Mutating a minibinder against a Klebsiella pneumoniae TIM barrel protein

The starting design is a 64-residue minibinder that lays one strand alongside a strand of its target, a TIM barrel protein from Klebsiella pneumoniae, and rests a helix against a neighbouring target helix. All structures and binding effects here are computed predictions, not measurements.

Target sequence: LGTGTQTTAEIDKFMSLVDERVFLLFDTGHAWYSEGGEAPMLAILKKYLPRINHVHLKDVRPPVIDQVRRDGLSFLDGVKKGTFTVPGDGVIDFRPVFKLLDDFGYKGWMVVEAEQDPALANPFEYAVKARKYIRETAGI

Starting design: QNKNIRYLVIKITVEGVTLKIAPDGTLVYEPSDEEEKKLSEETREKLKKLLEEFKDLGFPFSEQ

Computed backbone of the complex, before any changes:
């Protein structure tokens, strides 16, 4: 687990097989990618929040996802083409994500992580974009 | 305000070095001497500016 995909079925199966002390890493972008939308991504987060102690805040670019699937490209090829990006540069509204975390009293790590080709996405510019977005949406 | 602020980091990788930056512009860990040697002077200057911008966002405009 912690792979490039996080469907509800995969998570349900894993959690049925492990001890209650095992916690999940939840990646917003991978869950959105795997479930095909924001609503199901939020549903997984809400369901498993008591068992999550690491969150990766990753945004997505649906036109790239559509191209990857249409062209039969690998998951890694999609990453290289820009499937993922930082919060604020894609289509995910992170306000509900932060609200769920805050309402629950989540105390684990939140890591902004979007691996992008630095020749196509300047890591400094994207870090600033993400930082500003999170300031605006989470008040941090 | 969001109660999770103290556990947020922004991760970047530049010139083969991975950096984790807290919202206030501090590095979660300092790069080793070997990692520091991989960074060009241009990149080191960009990094300094980035950390200061984070500090300004977290410090003078904090909403806590």
């Amino acid at each position: 687990l912690g792979t490039g995909t996080q469907t509800t079925a995969e998570i349900d199966k894993f959690m049925s097989l492990v001890d209650e002390r095992v916690f999940l890493l939840f990646d917003t972008g991978h869950a959105w990618y795997s479930e095909g939308g924001e609503a199901p991504m939020l549903a997984i987060l809400k369901k498993y929040l008591p068992r999550i102690n690491h969150v990766h805040l990753k945004d997505v670019r649906p036109p790239v996802i559509d191209q990857v699937r249409r062209d039969g490209l690998s998951f890694l090829d999609g990453v290289k083409k820009g499937t993922f990006t930082v919060p604020g540069d894609g289509v995910i509204d992170f306000r509900p994500v932060f609200k769920l975390l805050d309402d629950f009293g989540y105390k684990g790590w939140m890591v902004v992580e979007a691996e992008q080709d630095p020749a196509l996405a300047n890591p400094f510019e994207y870090a600033v974009k993400a930082r500003k977005y999170i300031r605006e949406t989470a008040g941090i | 305000q969001n109660k999770n602020i103290r556990y947020l980091v922004i991760k970047i990788t530049v010139e083969g070095v991975t950096l984790k930056i807290a919202p206030d512009g501090t590095l979660v860990y300092e790069p080793s001497d070997e990692e520091e040697k991989k960074l060009s002077e241009e990149t080191r200057e960009k990094l300094k500016k980035l950390l200061e911008e984070f500090k300004d966002l977290g410090f003078p405009f904090s909403e806590q």

Binder residues Y7, V9 and K11 make backbone hydrogen bonds with target M110 and V112, and K11 also forms a salt bridge with target E113. Along the same binder strand, L8, I10, I12 and V14 reach the target helix that runs from P123 to R135. The binder's third helix covers target F124 with T43, K46, L47 and L50, then continues across A127, V128, R131 and K132 with E53, F54 and L57. Throughout, mutations are in the binder, and residues numbered above 100 belong to the target.

Step 1 is N4Q/I10V, after which predicted binding remains comparable to that of the starting design. In the first helix, position 4 trades its contact with target M110 for one with K107. On the strand, valine keeps isoleucine's branched, nonpolar shape and still touches V112 and A127, though it no longer reaches R131. That extra reach appears dispensable. The starting design stays the best design so far.

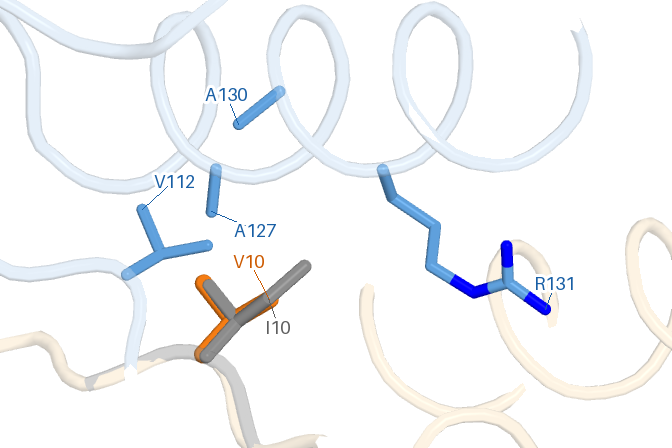
I10V among target V112, A127, A130 and R131, with the old side chain in gray, the new one in orange and target residues in blue. Here and below, any dashes link polar atoms that lie close in one sampled model; the discussion ignores those that don't recur across predictions.

Step 2 makes Q1S/I12R/L50M, and the predicted affinity falls sharply. The variant cannot be placed reliably on the target. Beforehand, Q1 only grazes the surface, while I12 and L50 both lie against target F124. A charged arginine beside that aromatic ring is a plausible cause, although its effect cannot be separated from the other mutations.

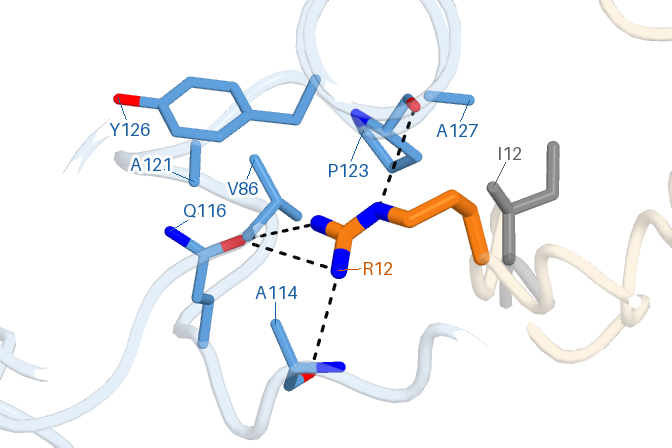
I12R with nearby target residues, including A114, Q116, P123, Y126 and A127.

In step 3, with I12Y/S62Y installed, the design is expected to be a far inferior binder. Y12 keeps the contact with target F124 and adds P123, but binder V14 loses its hold on both. Position 62, in the tail, has no lasting contact either way. The bulky ring may be taking up the surface at its strand neighbour's expense.

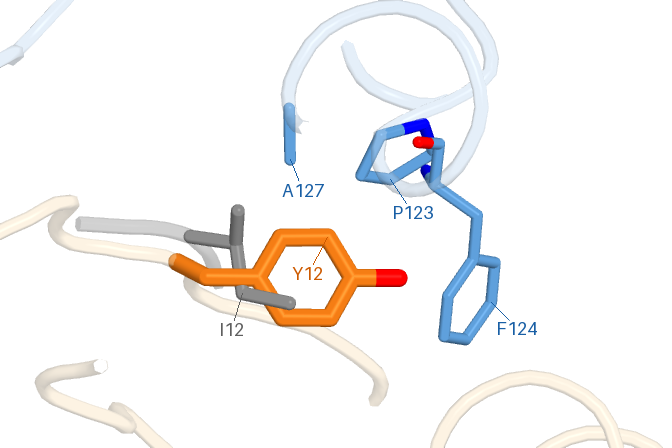
I12Y beside target P123, F124 and A127.

Step 4 is V14K/P23W/E53N, and the computed binding call is a large loss. No dependable bound arrangement emerges. In the starting design, V14 sits on target P123 and F124, loop residue P23 touches I140 and hydrogen-bonds to R131 through its backbone, and E53 pairs with K132. Adding charge at a nonpolar patch, enlarging the loop residue and removing a salt bridge could each contribute.

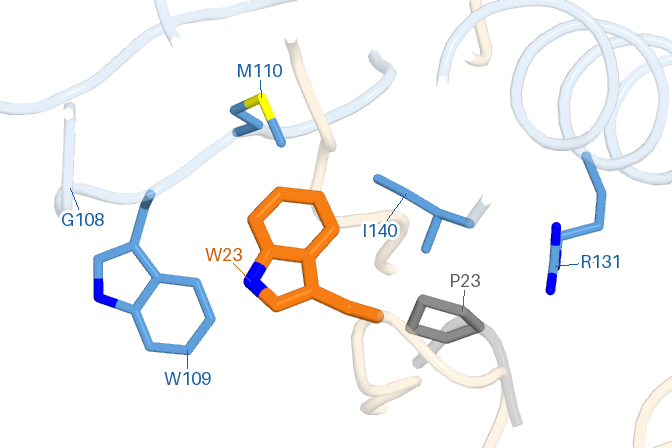
P23W laid onto the earlier design's pose, near target G108, W109, M110, R131 and I140.

Step 5 brings F54G/F61N/S62Q, and modelled binding deteriorates severely. F54 lies against target A127 and R131, whereas G54 merely brushes F124. The binder shifts, gaining some strand contacts but pulling V14 and T43 off F124 and breaking the bond from P23 to R131. Positions 61 and 62 have little contact to lose, so the likelier cause is glycine, which removes a large side chain and tends to loosen a helix.

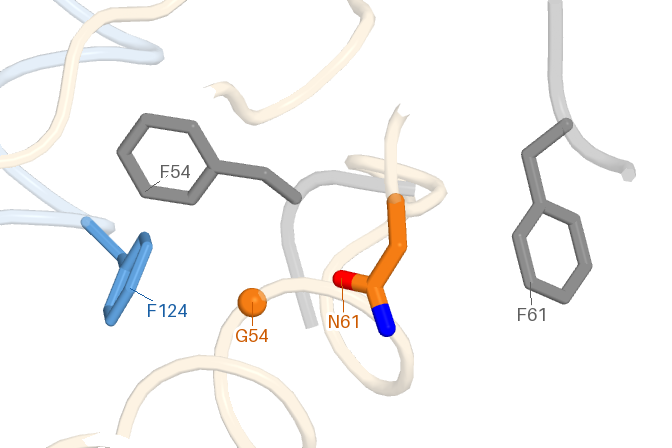
F54G and F61N with target F124, the old binder laid onto the new pose.

With L50E/F54M/L57I in step 6, the predicted affinity drops steeply. All three lie in the third helix. E50 stays on target F124 but lets go of A127, M54 exchanges R131 for V128, and I57 keeps leucine's contacts with R131 and K132. A carboxylate on a nonpolar surface and the missing aromatic ring at 54 are both reasonable suspects.

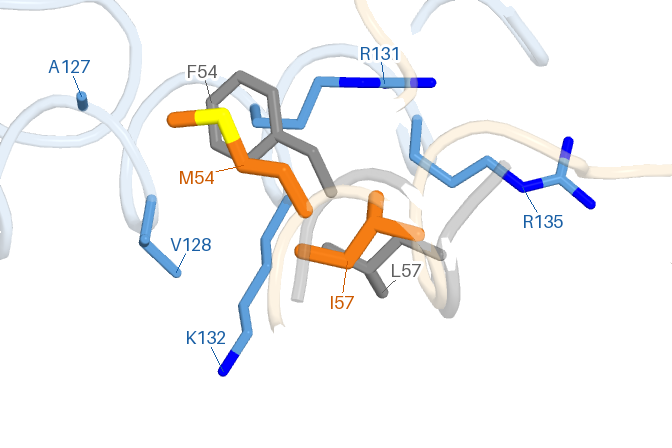
L57I and F54M against target A127, V128, R131, K132 and R135.

Step 7 installs K46F/E63P, giving what is predicted to be a much poorer binder. F46 rests on target F124, as the lysine does before it, and position 63 stays clear of the target. Binder F59 even gains a backbone hydrogen bond to R135. These contacts do not explain the loss.

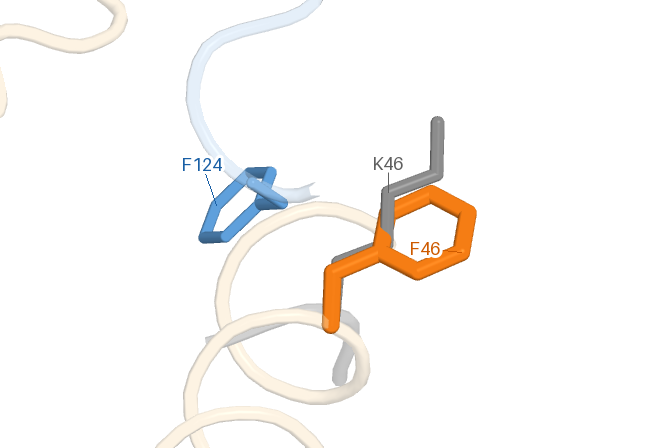
K46F next to target F124.

For L47E/G58A, step 8, the computed call is a heavy loss, and the variant finds no convincing position on the target. In the starting design's third helix, L47 helps surround target F124 and G58 lightly touches R131. Glutamate may disrupt the nonpolar cluster around the ring, or alanine may crowd a spot suited to glycine; this step cannot distinguish them.

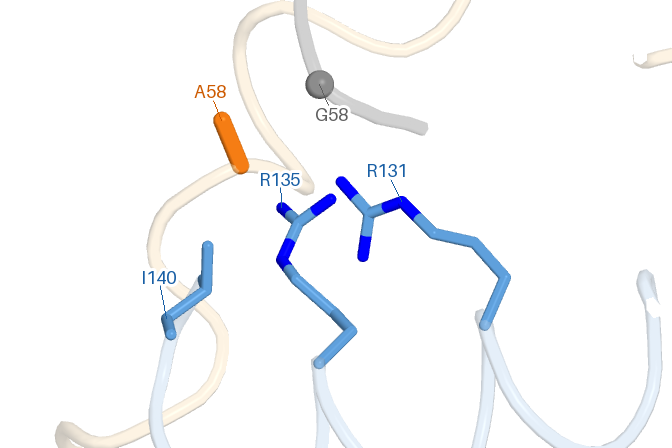
G58A laid onto the earlier design's pose, near target R131, R135 and I140.

Step 9 is Y7R/P23G/F61Y, and predicted binding improves. R7 keeps the backbone pairing with target M110 and adds hydrogen bonds to the backbone of K107 and G108, a good use of arginine's long, donor-rich side chain. G23 retains the bond to R131 while giving up I140, and Y61 makes no lasting contact. Elsewhere, binder L8 gains R131 and I12 gains P123, as I5 leaves I140 and L47 eases off F124. The new hydrogen bonds are an appealing explanation, but no mutation is tested alone. This becomes the best design so far, and all three mutations carry forward.

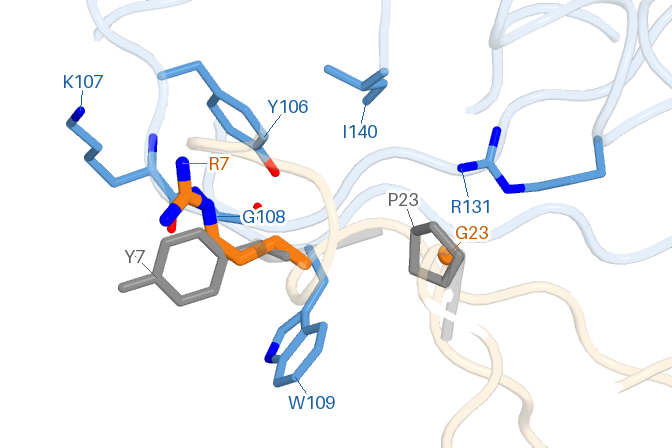
Y7R and P23G with target Y106, K107, G108, W109, R131 and I140.

Step 10 adds K46R/L47N/E53P, and the modelled affinity falls far below that of the new best design. Neither R46 nor N47 holds on to the target. P53 touches F124 but lacks glutamate's contact with V128 and its salt bridge to K132, while binder L50 loses A127 and L57 loses K132. Proline may distort the third helix, which would fit changes spread so widely along it.

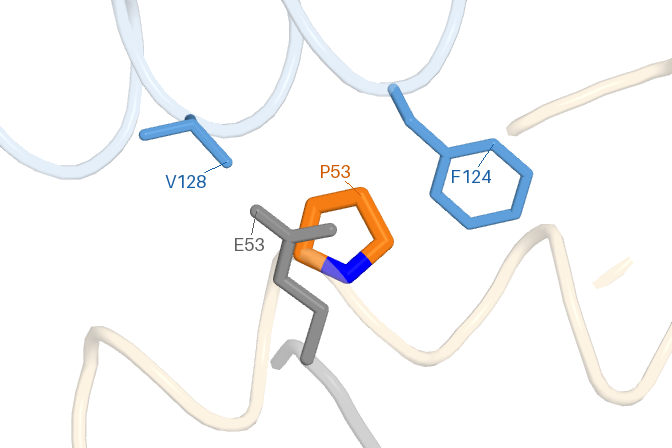
E53P with target F124 and V128, the old binder laid onto the new pose.

With R7S/I10G/L57E installed in step 11, the design is expected to bind far less well, and no trustworthy complex is obtained. Serine is probably too short to copy arginine's bonds to the target loop. Glycine removes the side chain nestled among V112, A127, A130 and R131, and glutamate replaces a leucine lying along R131 and K132. Any of these could matter.

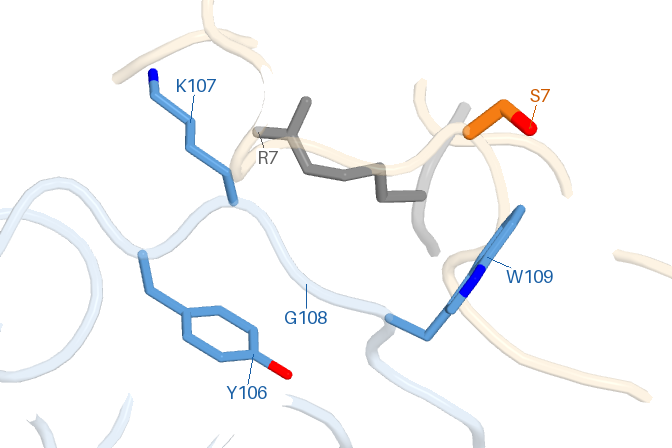
R7S laid onto the earlier design's pose, beside target Y106, K107, G108 and W109.

Step 12 is K3H/Y29R, and the predicted binding call is a gain. K3, in the first helix, has a salt bridge with target D102 that H3 does not replace, and loop position 29 has no persistent target contact as either residue. The interface therefore offers no clear reason for the improvement. Both mutations are kept, making this the best design so far.

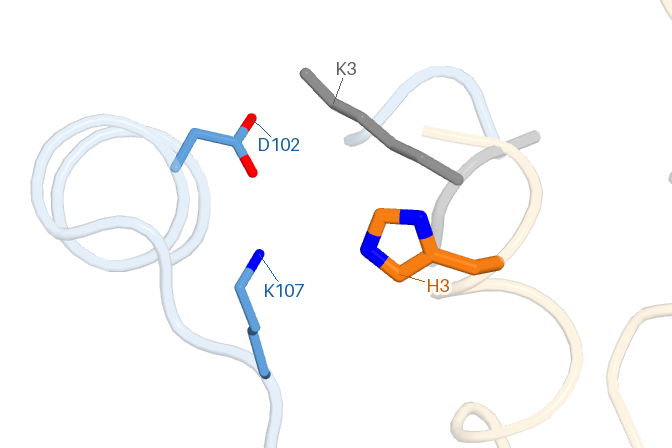
K3H near target D102 and K107.

After I12T/G23A in step 13, predicted binding deteriorates. T12 still touches target F124, but its packing against P123 gives way to a hydrogen bond with that residue's backbone. A23 keeps the bond to R131 and also leans on it, while several other contacts rearrange. One reading is that a polar bond does not repay the lost nonpolar surface at 12, though alanine may share the blame.

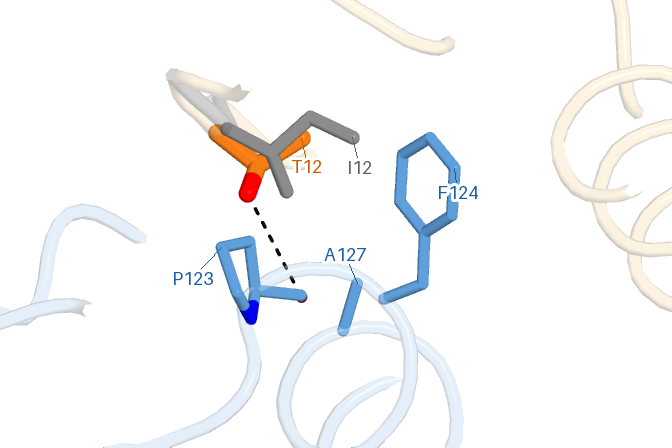
I12T beside target P123, F124 and A127.

With I10T/K46Q in step 14, the computed affinity stays about where it was. T10 holds target V112 and A127 but falls short of A130 and R131, and Q46 lies on F124 much as lysine does. Together with step 1, this suggests that a smaller beta-branched residue suffices at 10. Neither mutation is carried forward.

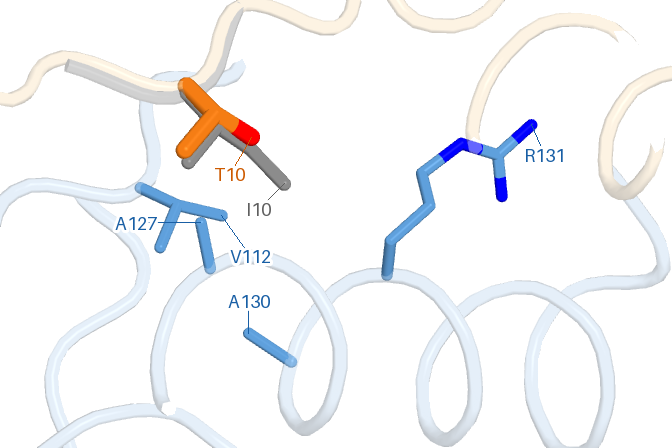
I10T among target V112, A127, A130 and R131.

Step 15 installs K11R/K46Q/L57I, and the prediction is a roughly equivalent binder. R11 preserves the backbone bond to target V112 and the salt bridge with E113, although it loses V111. Q46 again covers F124, and I57 adds R135 to its contacts with R131 and K132. The main interactions survive, which probably explains the tie, and the best design so far is unchanged.

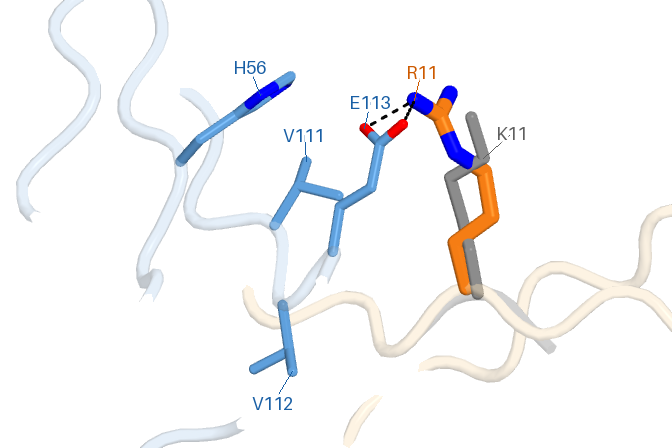
K11R with target H56, V111, V112 and E113.

Step 16 is R7K/I10P/Y61S, for which the modelled call is a loss. K7 keeps the hydrogen bonds to target K107 and M110, and S61 gives up only a glancing touch on R135. P10 retains V112 but loses A127, A130 and R131, and binder V14 comes off P123. Proline suits a strand poorly and seems the likeliest cause, though it is not isolated.

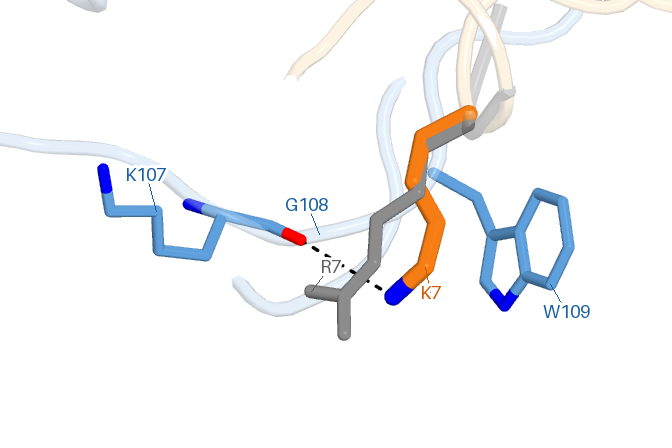
R7K beside target K107, G108 and W109.

Step 17 makes H3E/I12Y/V14W, and predicted binding weakens. Position 3 remains off the target. Y12 touches P123 and A127 but leaves F124, while W14 keeps valine's contacts with P123 and F124. As in step 3, tyrosine at 12 coincides with one of these two strand positions losing F124, which hints that there is too little room for large rings here.

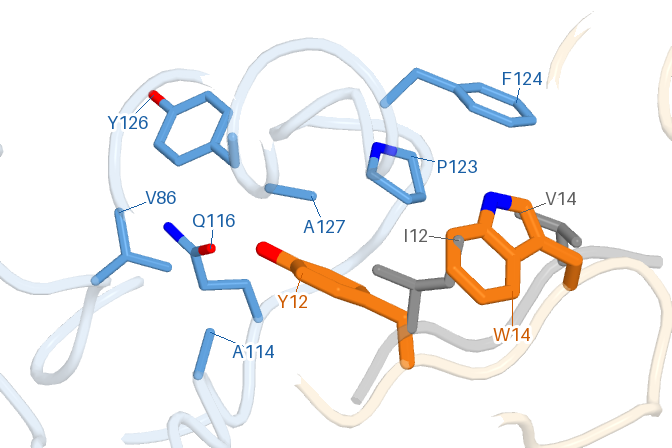
I12Y and V14W with target residues including P123, F124, Y126 and A127.

With R7D/F54D/L57E in step 18, the expected affinity falls a long way. D7 keeps only the backbone pairing with target M110. D54 gains a salt bridge and a backbone hydrogen bond to R131 but moves from A127 to V128, and E57 disengages. Binder V14 also loses F124, and L50 loses A127. Although R131 and K132 are positively charged, their long aliphatic stems seem better served at these positions by nonpolar partners than by acids.

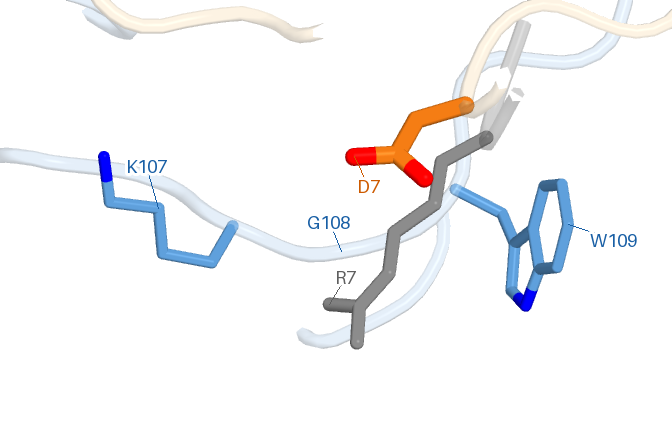
R7D beside target K107, G108 and W109.

The best design overall is the one from step 12. It carries K3H/Y7R/P23G/Y29R/F61Y and is predicted to bind better than the starting design.

Final design: QNHNIRRLVIKITVEGVTLKIAGDGTLVREPSDEEEKKLSEETREKLKKLLEEFKDLGFPYSEQ

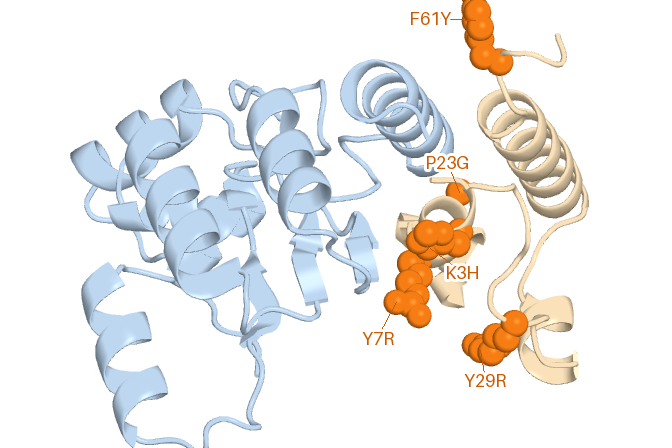
The whole final complex, with the target in pale blue, the binder in pale orange and side chains that differ from the start as orange spheres.

For this target, the predictions favor a binder whose backbone at 7, 9 and 11 pairs with target M110 and V112. The preferred design has arginine at 7 to hydrogen-bond with the target loop around K107, and glycine at 23 with its backbone bonded to R131. These arrive together with Y61, so their separate contributions are unknown, as are those of H3 and R29. On the strand, L8 and V9 supply nonpolar packing, position 10 accepts isoleucine, valine or threonine, and either lysine or arginine at 11 pairs with target E113. Compact nonpolar residues, I12 and V14, are favored over target P123 and F124.

On the third helix, the predictions favor L50 and F54 covering target F124, A127 and R131, glutamate at 53 facing K132, and leucine or isoleucine at 57. Lysine and glutamine both serve at 46. With the caution that every variant combines mutations, the predictions argue against proline at 10 or 53, glycine at 10 or 54, polar or bulky replacements at 12 and 14, and acids at 47, 50, 54 or 57, even where a positive charge on the target lies close by.